# Changing a minibinder against a DUF5301 domain-containing protein

The target, a DUF5301 domain-containing protein from Eubacterium: MTLFACGKKANPIILPQSSDVVSVDVIDGENTVNSSDKTWIDEVISGLSDSKQTNRESVQDSPHVNDYIRIEINSQTEKTTVFVYKDKGKFYIEQPYNGIYIIDSDLYKMFWELY

The starting minibinder, 94 residues long: MKKLFKYRIELIDLGGGKIRTKINLIEMEGLSKEERKKVLKIARELAKMLRKEVEELLRDSENPQIQSFDMDRNDPEFKEVIRKILKFLRKNQN

The predicted pose of the binder on its target:
């Protein structure tokens, strides 16, 4: 009898500690906004940490939707990539080959608001 | 004590009349949480508008290297920032 079980949920989201983050890039195609503001970085990391795991696996280098934002979280020696998108009225983040997570509209709007 | 709100705009030449835009928000000290969100949203919109306008200019002629611009945070109207950048770029086109 096997005791090993494959997870039915995405892996836990992988994020650096906000204190280790130097800056964040918000990338939409060929347009980038960068900020090293500590308050904003803390809000981004906190918001992403509050995401809810789904049962979907990320099996591609980028989301399978037409429109997404790429977030690059820059620590001193590494980058963490997270994609943000809307699909069928719900808001997601995706870490390639790690998981797909549900976020609330407030976090989505932080990156996507177009008013 | 008030802190300067500063940003740097970089226009990166990709060749063939295409550019990449990057807006660096250098200093946002003294801004509230809501003000920071608004600045970031406006910066995204500015980057998109600027790329569109510059690529339209480049379609008419090849443009040499495009450099970064440091902008004064006291200007609350990002459209005027775009005008200043476009005017500068037109002056340096042949």
């Amino acid at each position: 009898m096997t005791l090993f079980a494959c997870g039915k949920k995405a892996n836990p989201i992988i994020l650096p500690q906000s204190s280790d983050v130097v800056s964040v890039d918000v990338i939409d195609g060929e347009n980038t906004v960068n900020s090293s503001d500590k308050t904003w970085i803390d809000e981004v990391i906190s918001g992403l940490s509050d995401s809810k795991q789904t049962n979907r696996e990320s099996v591609q280098d980028s989301p399978h939707v037409n429109d997404y934002i790429r977030i690059e979280i820059n620590s001193q020696t590494e980058k963490t990539t997270v994609f943000v998108y809307k699909d069928k009225g719900k808001f997601y983040i995706e870490q390639p080959y790690n998981g797909i997570y549900i976020i609330d509209s407030d976090l989505y709007k932080m990156f996507w608001e177009l008013y | 004590m008030k802190k300067l709100f500063k940003y740097r705009i970089e226009l990166i030449d990709l060749g063939g009349g295409k550019i990449r835009t990057k807006i660096n928000l250098i200093e946002m000290e003294g801004l509230s949480k809501e003000e920071r969100k608004k600045v970031l949203k406006i910066a995204r919109e500015l980057a998109k508008m600027l790329r569109k306008e510059v690529e339209e200019l480049l379609r008419d002629s090849e443009n040499p290297q495009i450099q970064s611009f440091d902008m004064d945070r006291n200007d609350p109207e990002f459209k005027e920032v775009i005008r200043k950048i476009l005017k500068f770029l037109r002056k340096n086109q042949n």

All structures and binding outcomes here are computed, not measured.

The binder's second strand pairs with the target's backbone at Glu30, Thr32 and Asn34. Its first helix lies across the target's hydrophobic Val33 and Trp40, among the acidic Asp28, Asp37 and Glu43. Each mutant is built on the reference, the best design so far, and its changes carry forward only if it becomes the new reference.

## Met28Ser + Lys33Glu + Arg36Glu

Carrying Met28Ser + Lys33Glu + Arg36Glu, the modelled complex appears far less stable than the reference. The binder's Met28 and Arg36 originally meet the target's Asp37, and its Lys33 meets Glu43. The mutant has no reliable pose. Placing glutamates opposite acidic residues plausibly causes repulsion, though the three effects cannot be separated.

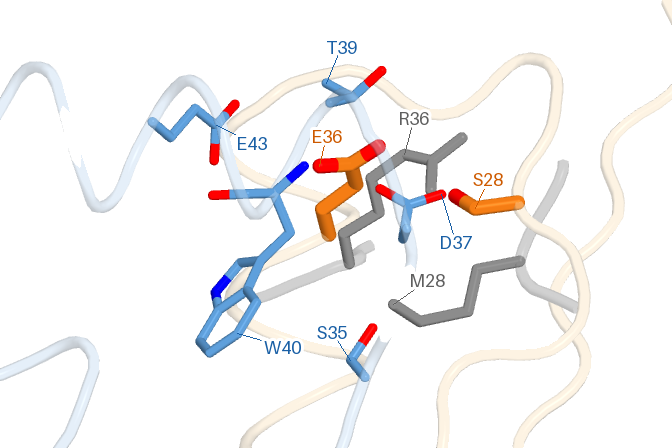
Arg36Glu and Met28Ser, laid onto the earlier pose near the target's Asp37 and Thr39, with old side chains gray, new ones orange and target residues blue. Here and below, any dashes link polar atoms that lie close in one sampled model; some don't hold up in repeat predictions, and the text doesn't count them.

## Arg44Leu

The Arg44Leu mutant is predicted to bind about as well as the reference. On the binder's helix, arginine forms a salt bridge with the target's Asp28, touches Val33 and Phe111, and hydrogen-bonds to the Phe111 backbone. Leucine keeps only Val33, which suggests that those polar contacts are replaceable.

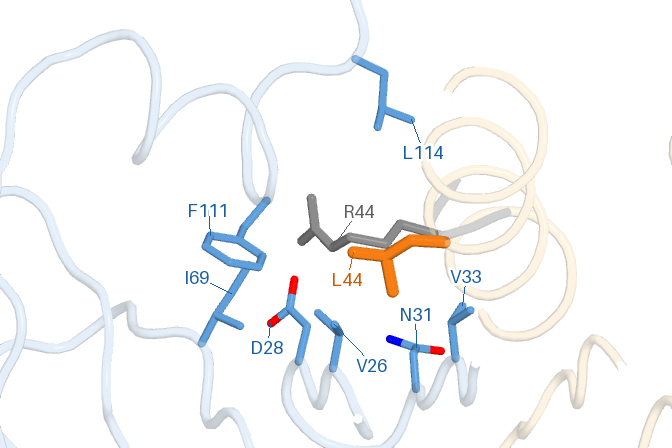
Arg44Leu near the target's Asp28, Val33 and Phe111.

## Ala43His

As modelled, the Ala43His mutant probably binds far less strongly. The binder's helical Ala43 rests against the target's Val33, and with histidine no dependable pose emerges. There may simply be no room for a ring.

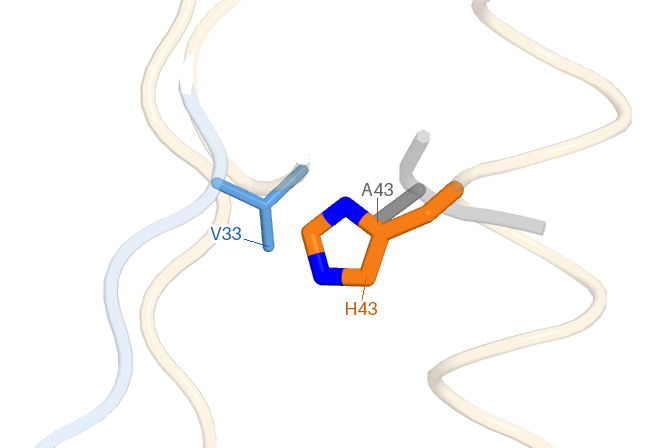
Ala43His, laid onto the earlier pose beside the target's Val33.

## Arg20Tyr + Leu40Tyr + Arg51Leu

With Arg20Tyr + Leu40Tyr + Arg51Leu, the binder is expected to bind much worse. Both of the original arginines contact the target's Glu30, and Leu40 lies against its Trp40. The mutant cannot be placed with confidence. Lost charge pairing, the bulkier tyrosine at 40, or both could be responsible.

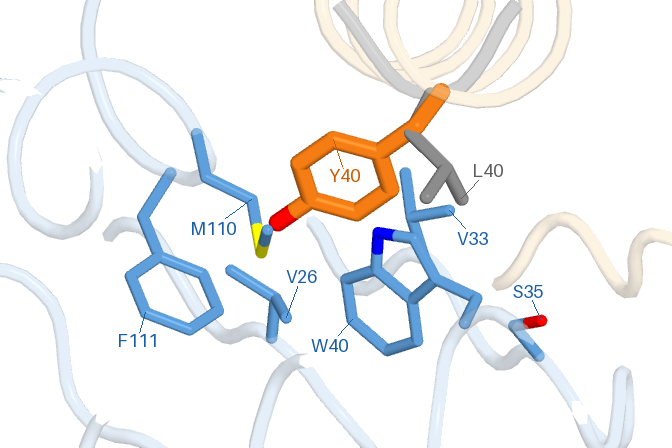
Leu40Tyr near the target's Val33, Ser35 and Trp40.

## Thr21Glu + Lys22Gln + Leu25Ala

Carrying Thr21Glu + Lys22Gln + Leu25Ala, the predicted complex is much less stable. All three sit on the binder's pairing strand: Thr21 hydrogen-bonds to the target's Asn31, Lys22 touches Thr32 and Asn34, and Leu25 covers Val33 and Ser35. The new pose is uncertain. Backbone pairing may need side-chain support, but no single change can be blamed.

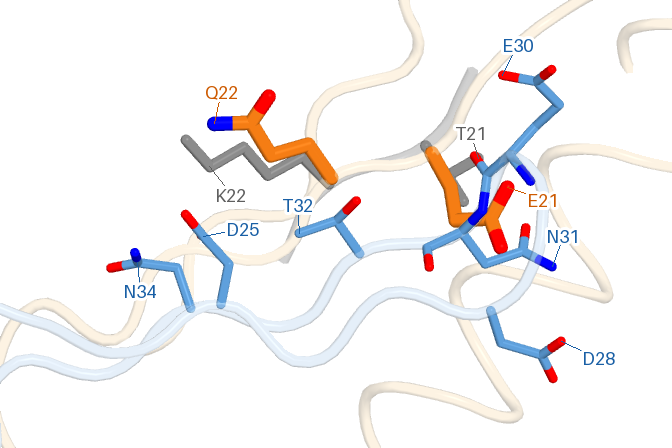
Lys22Gln and Thr21Glu, laid onto the earlier pose near the target's Glu30, Asn31 and Thr32.

## Leu25Ile + Leu40Asn + Lys48Arg

The Leu25Ile + Leu40Asn + Lys48Arg mutant is predicted to bind far less avidly. The original side chains touch the target's Val33, Trp40 and Asn31, respectively, and the mutant finds no convincing pose. Polar asparagine in a hydrophobic spot is a reasonable suspect, though it is not tested alone.

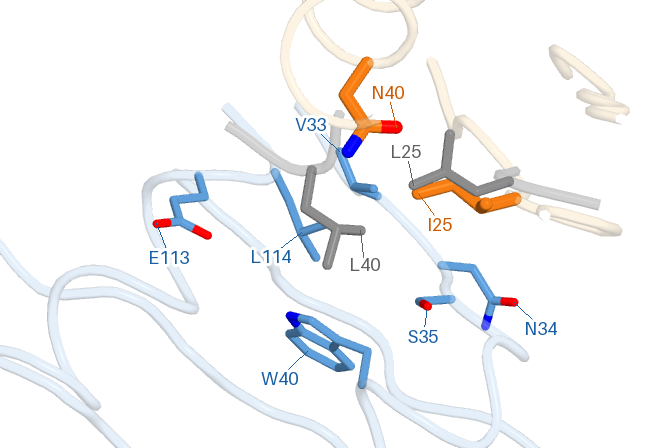
Leu25Ile and Leu40Asn near the target's Val33, Ser35 and Trp40.

## Arg36Asn

The Arg36Asn mutant is computed to bind much more weakly. From the binder's helix, Arg36 forms a salt bridge with the target's Asp37 and leans on Thr39. Asparagine is shorter and neutral, and leaves no trustworthy pose, suggesting that this charge pair anchors the helix.

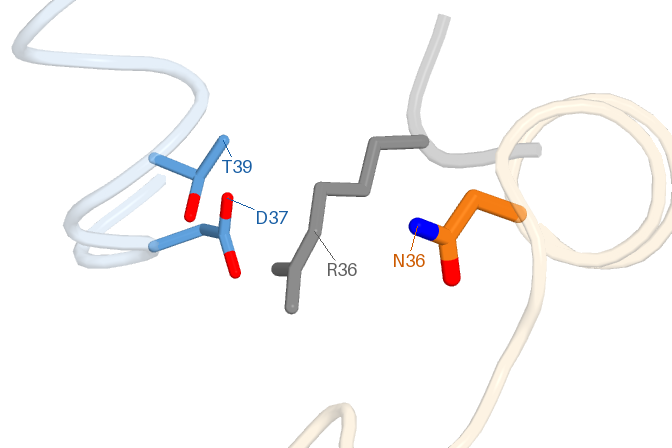
Arg36Asn near the target's Asp37 and Thr39.

## Leu14Gly + Lys22Tyr + Leu40Trp

If Leu14Gly + Lys22Tyr + Leu40Trp is made, predicted binding is far worse. The binder's Leu14, on its first strand, touches the target's Glu30, while Lys22 meets Thr32 and Asn34, and Leu40 meets Trp40. No placement of the mutant is reliable. Glycine could loosen the sheet, or either ring could crowd the interface.

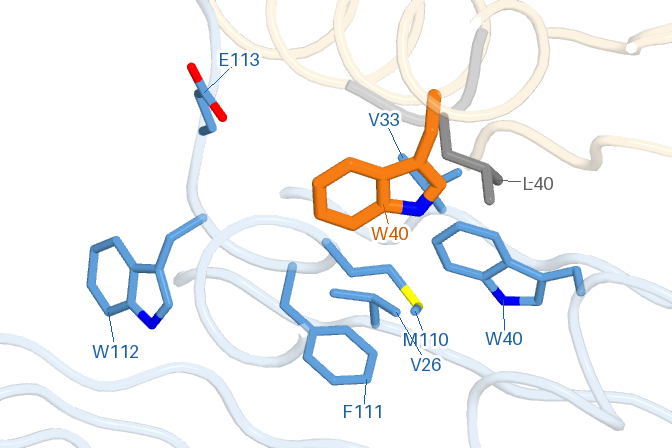
Leu40Trp near the target's Val26, Val33 and Trp40.

## Arg44Met

Carrying Arg44Met, the modelled complex appears more stable, and this mutant becomes the reference. Methionine gives up arginine's salt bridge but fits against the target's Val26, Asp28, Asn31, Val33 and Tyr115. The binder's Lys48 now pairs with Asp28, and its Lys22 with the target's Asp25. A flexible, unbranched hydrophobic chain seems to fill this space better than leucine does.

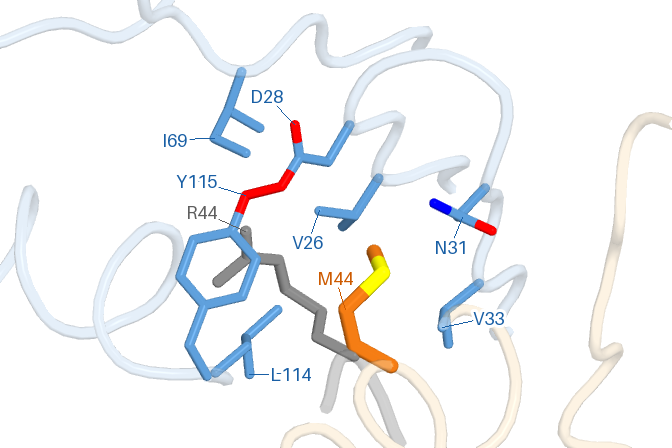
Arg44Met near the target's Val26, Asp28, Val33 and Tyr115.

## Glu45Lys

The Glu45Lys mutant is expected to bind about as well as the reference. This helix position trades contact with the target's Tyr115 for Glu113, and the binder's Leu25 loses Ser35. Tolerating a charge reversal suggests a peripheral role.

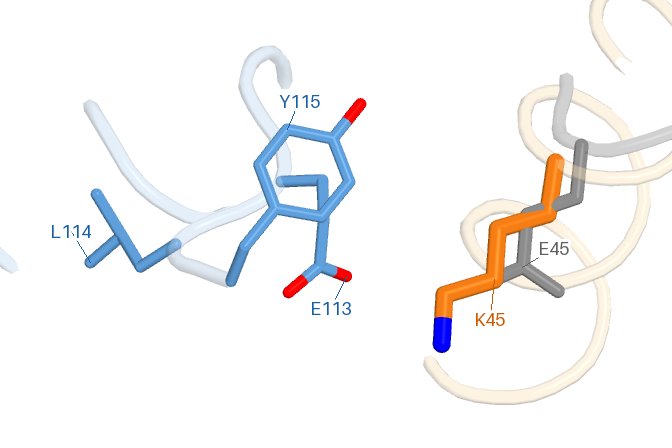
Glu45Lys near the target's Glu113 and Tyr115.

## Arg36Ser

As modelled, the Arg36Ser mutant probably binds far less strongly. Serine cannot reproduce the salt bridge to the target's Asp37, and the pose becomes unreliable. As with asparagine, losing a long, positive side chain is the likely cause.

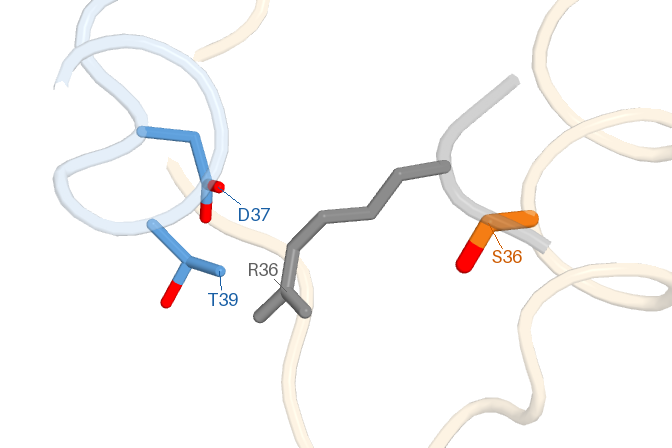
Arg36Ser near the target's Asp37 and Thr39.

## Met28Trp + Lys41Phe + Met44Gln

With Met28Trp + Lys41Phe + Met44Gln, the binder is expected to bind much worse. In the reference, Met28 touches the target's Asp37, Lys41 touches Leu114 and Tyr115, and Met44 lies against Val26 and Val33. The mutant lacks a credible pose. Glutamine may be too polar for that patch, but either new ring could also interfere.

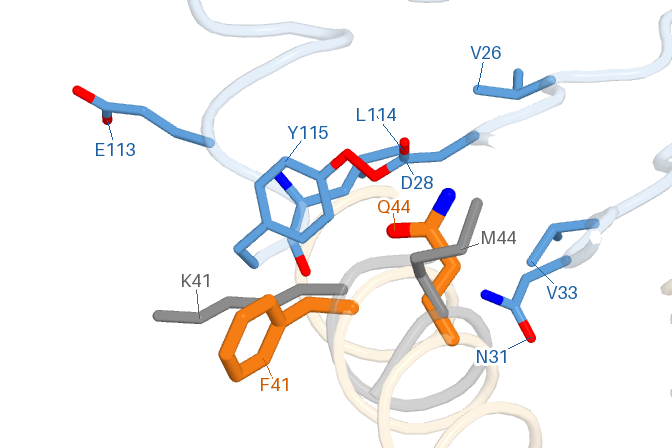
Met44Gln and Lys41Phe, laid onto the earlier pose near the target's Val33, Leu114 and Tyr115.

## Lys37Arg

Carrying Lys37Arg, the predicted complex is more stable, so the change joins the reference. The binder's helical Lys37 only grazes the target's Leu114. Arginine forms salt bridges with Glu43 and Asp106 and lies against Met110, although the binder's Lys48 loses a hydrogen bond to Tyr115. The longer reach and broad charged tip plausibly explain the gain.

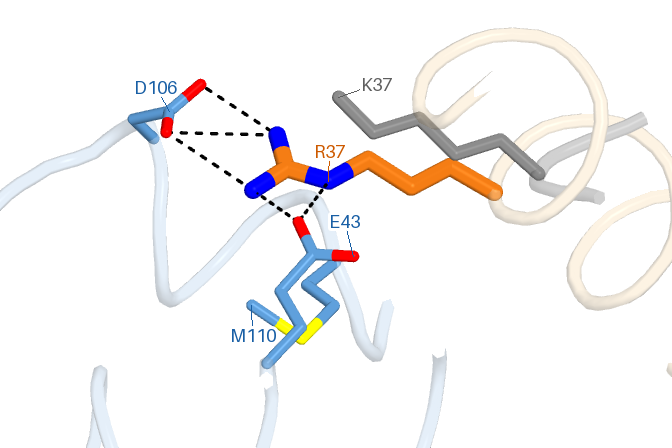
Lys37Arg near the target's Glu43, Asp106 and Met110.

## Lys48Tyr

The Lys48Tyr mutant is predicted to bind less avidly than the reference. Lysine on the binder's helix pairs with the target's Asp28 and touches Asn31, whereas tyrosine merely brushes Asn31. Other contacts shift both ways, and the binder's Arg37 loses Asp106. The missing charge beside Asp28 probably contributes to the decline.

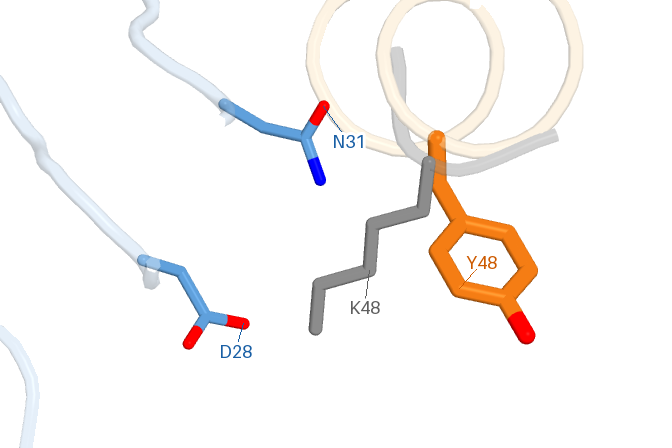
Lys48Tyr near the target's Asp28 and Asn31.

## Lys41Arg

The Lys41Arg mutant is computed to bind about as strongly as the reference. This helix position exchanges a salt bridge with the target's Glu113 for contact with Leu114, which the binder's Met44 now also reaches. The gains and losses may cancel.

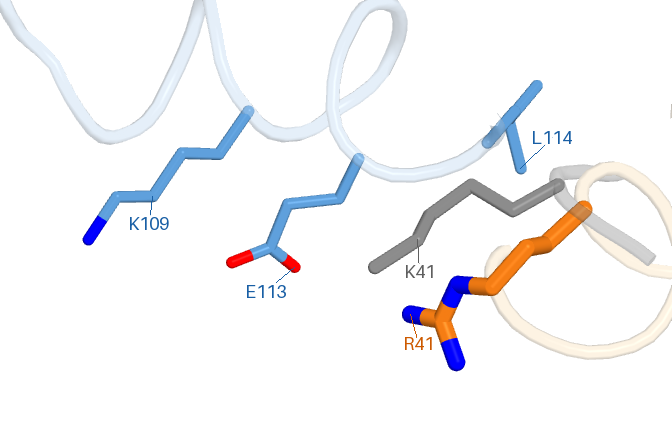
Lys41Arg near the target's Glu113 and Leu114.

## Leu40Met

If Leu40Met is made, predicted binding is about the same. Methionine keeps leucine's contact with the target's Trp40 and adds Val33 and Ser35. Meanwhile, the binder's Lys33 loses Glu43 and its Arg37 loses Asp106, perhaps offsetting the wider coverage.

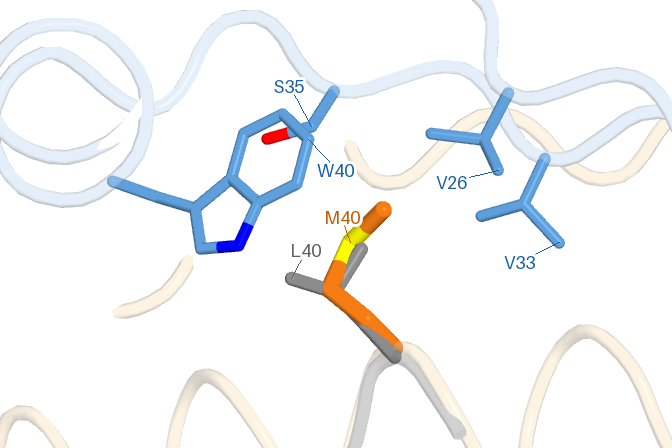
Leu40Met near the target's Val33, Ser35 and Trp40.

## Leu25Val + Leu40Met + Glu45Lys

Carrying Leu25Val + Leu40Met + Glu45Lys, the modelled complex appears more stable, and all three changes enter the reference. The binder's Val25 gives up the target's Val33, keeps its backbone pairing with Asn34 and adds a backbone hydrogen bond to Ser35. Met40 covers Val33, Ser35 and Trp40, while position 45 still only skims Glu113. Salt bridges to the target's Asp25 and Asp106 disappear.

Met40 and Lys45 each look neutral alone, the latter on an earlier reference. Valine suits strands and may leave room for methionine, but it is never tested alone, so the credit belongs to the combination.

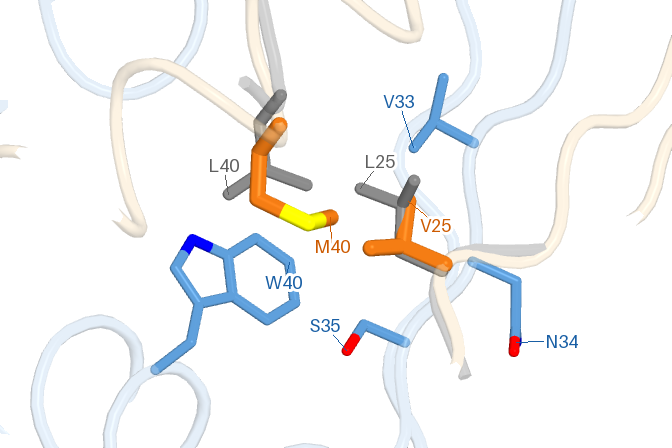
Leu25Val and Leu40Met near the target's Val33, Asn34, Ser35 and Trp40.

## Arg20Lys

The Arg20Lys mutant is expected to bind about as well as the reference. Either side chain reaches from the binder's strand to form a salt bridge with the target's Glu30, so either positive group seems sufficient.

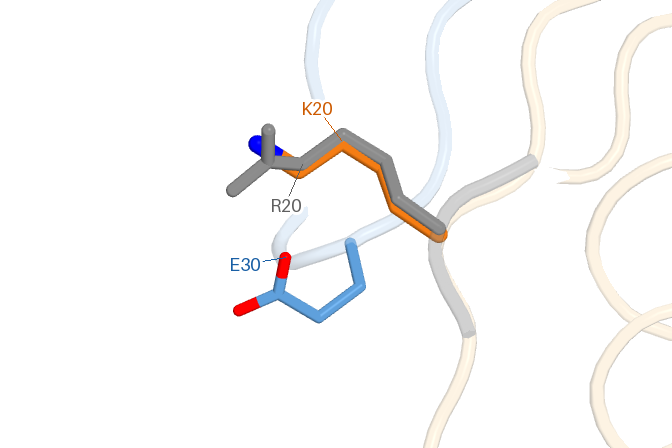
Arg20Lys beside the target's Glu30.

## Lys22Arg

As modelled, the Lys22Arg mutant probably binds as strongly as the reference. Arginine keeps this strand position's contacts with the target's Thr32 and Asn34 and adds a salt bridge to Asp25. The contacts do not explain why this brings no gain.

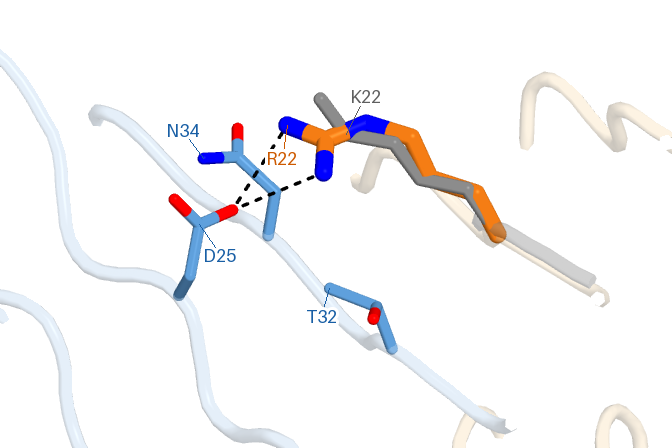
Lys22Arg near the target's Asp25, Thr32 and Asn34.

## The final design

The best design carries Leu25Val + Lys37Arg + Leu40Met + Arg44Met + Glu45Lys. It is predicted to bind far better than the start, with a confidently modelled interface.

Its sequence: MKKLFKYRIELIDLGGGKIRTKINVIEMEGLSKEERRKVMKIAMKLAKMLRKEVEELLRDSENPQIQSFDMDRNDPEFKEVIRKILKFLRKNQN

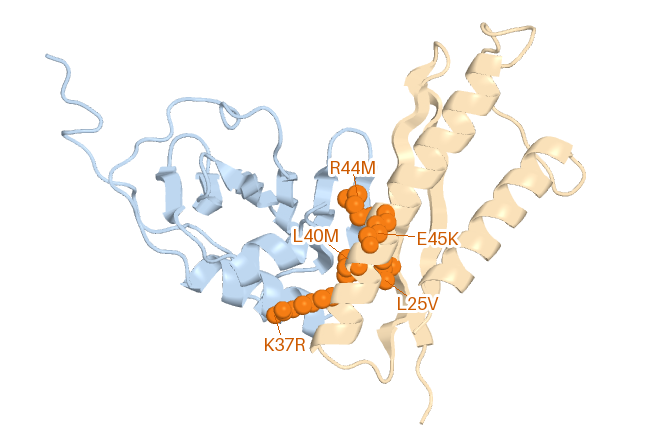
The whole final complex, with the target pale blue, the binder pale orange and side chains that differ from the start as orange spheres.

## What this target wants from a binder

The predictions favor a strand whose positions 21, 23 and 25 pair with the target's backbone from Glu30 to Asn34, beside a helix that covers Val26, Val33 and Trp40. On that helix they favor methionine at 44, a small residue such as alanine at 43, and leucine or methionine at 40, with methionine best accompanied by Val25 and Lys45.

Around this core, they favor positive side chains facing the target's acids: Arg36 for Asp37, Arg37 for Glu43, Lys48 for Asp28, and arginine or lysine at 20 for Glu30. Binder positions 22 and 41 also accept either lysine or arginine, and 45 tolerates either charge.

The predictions argue against short neutral residues at 36, histidine at 43 and tyrosine at 48. Aromatic or polar residues at 40, glutamine at 44 and new acids facing the target's acids also look unfavorable, though that evidence comes only from combined changes.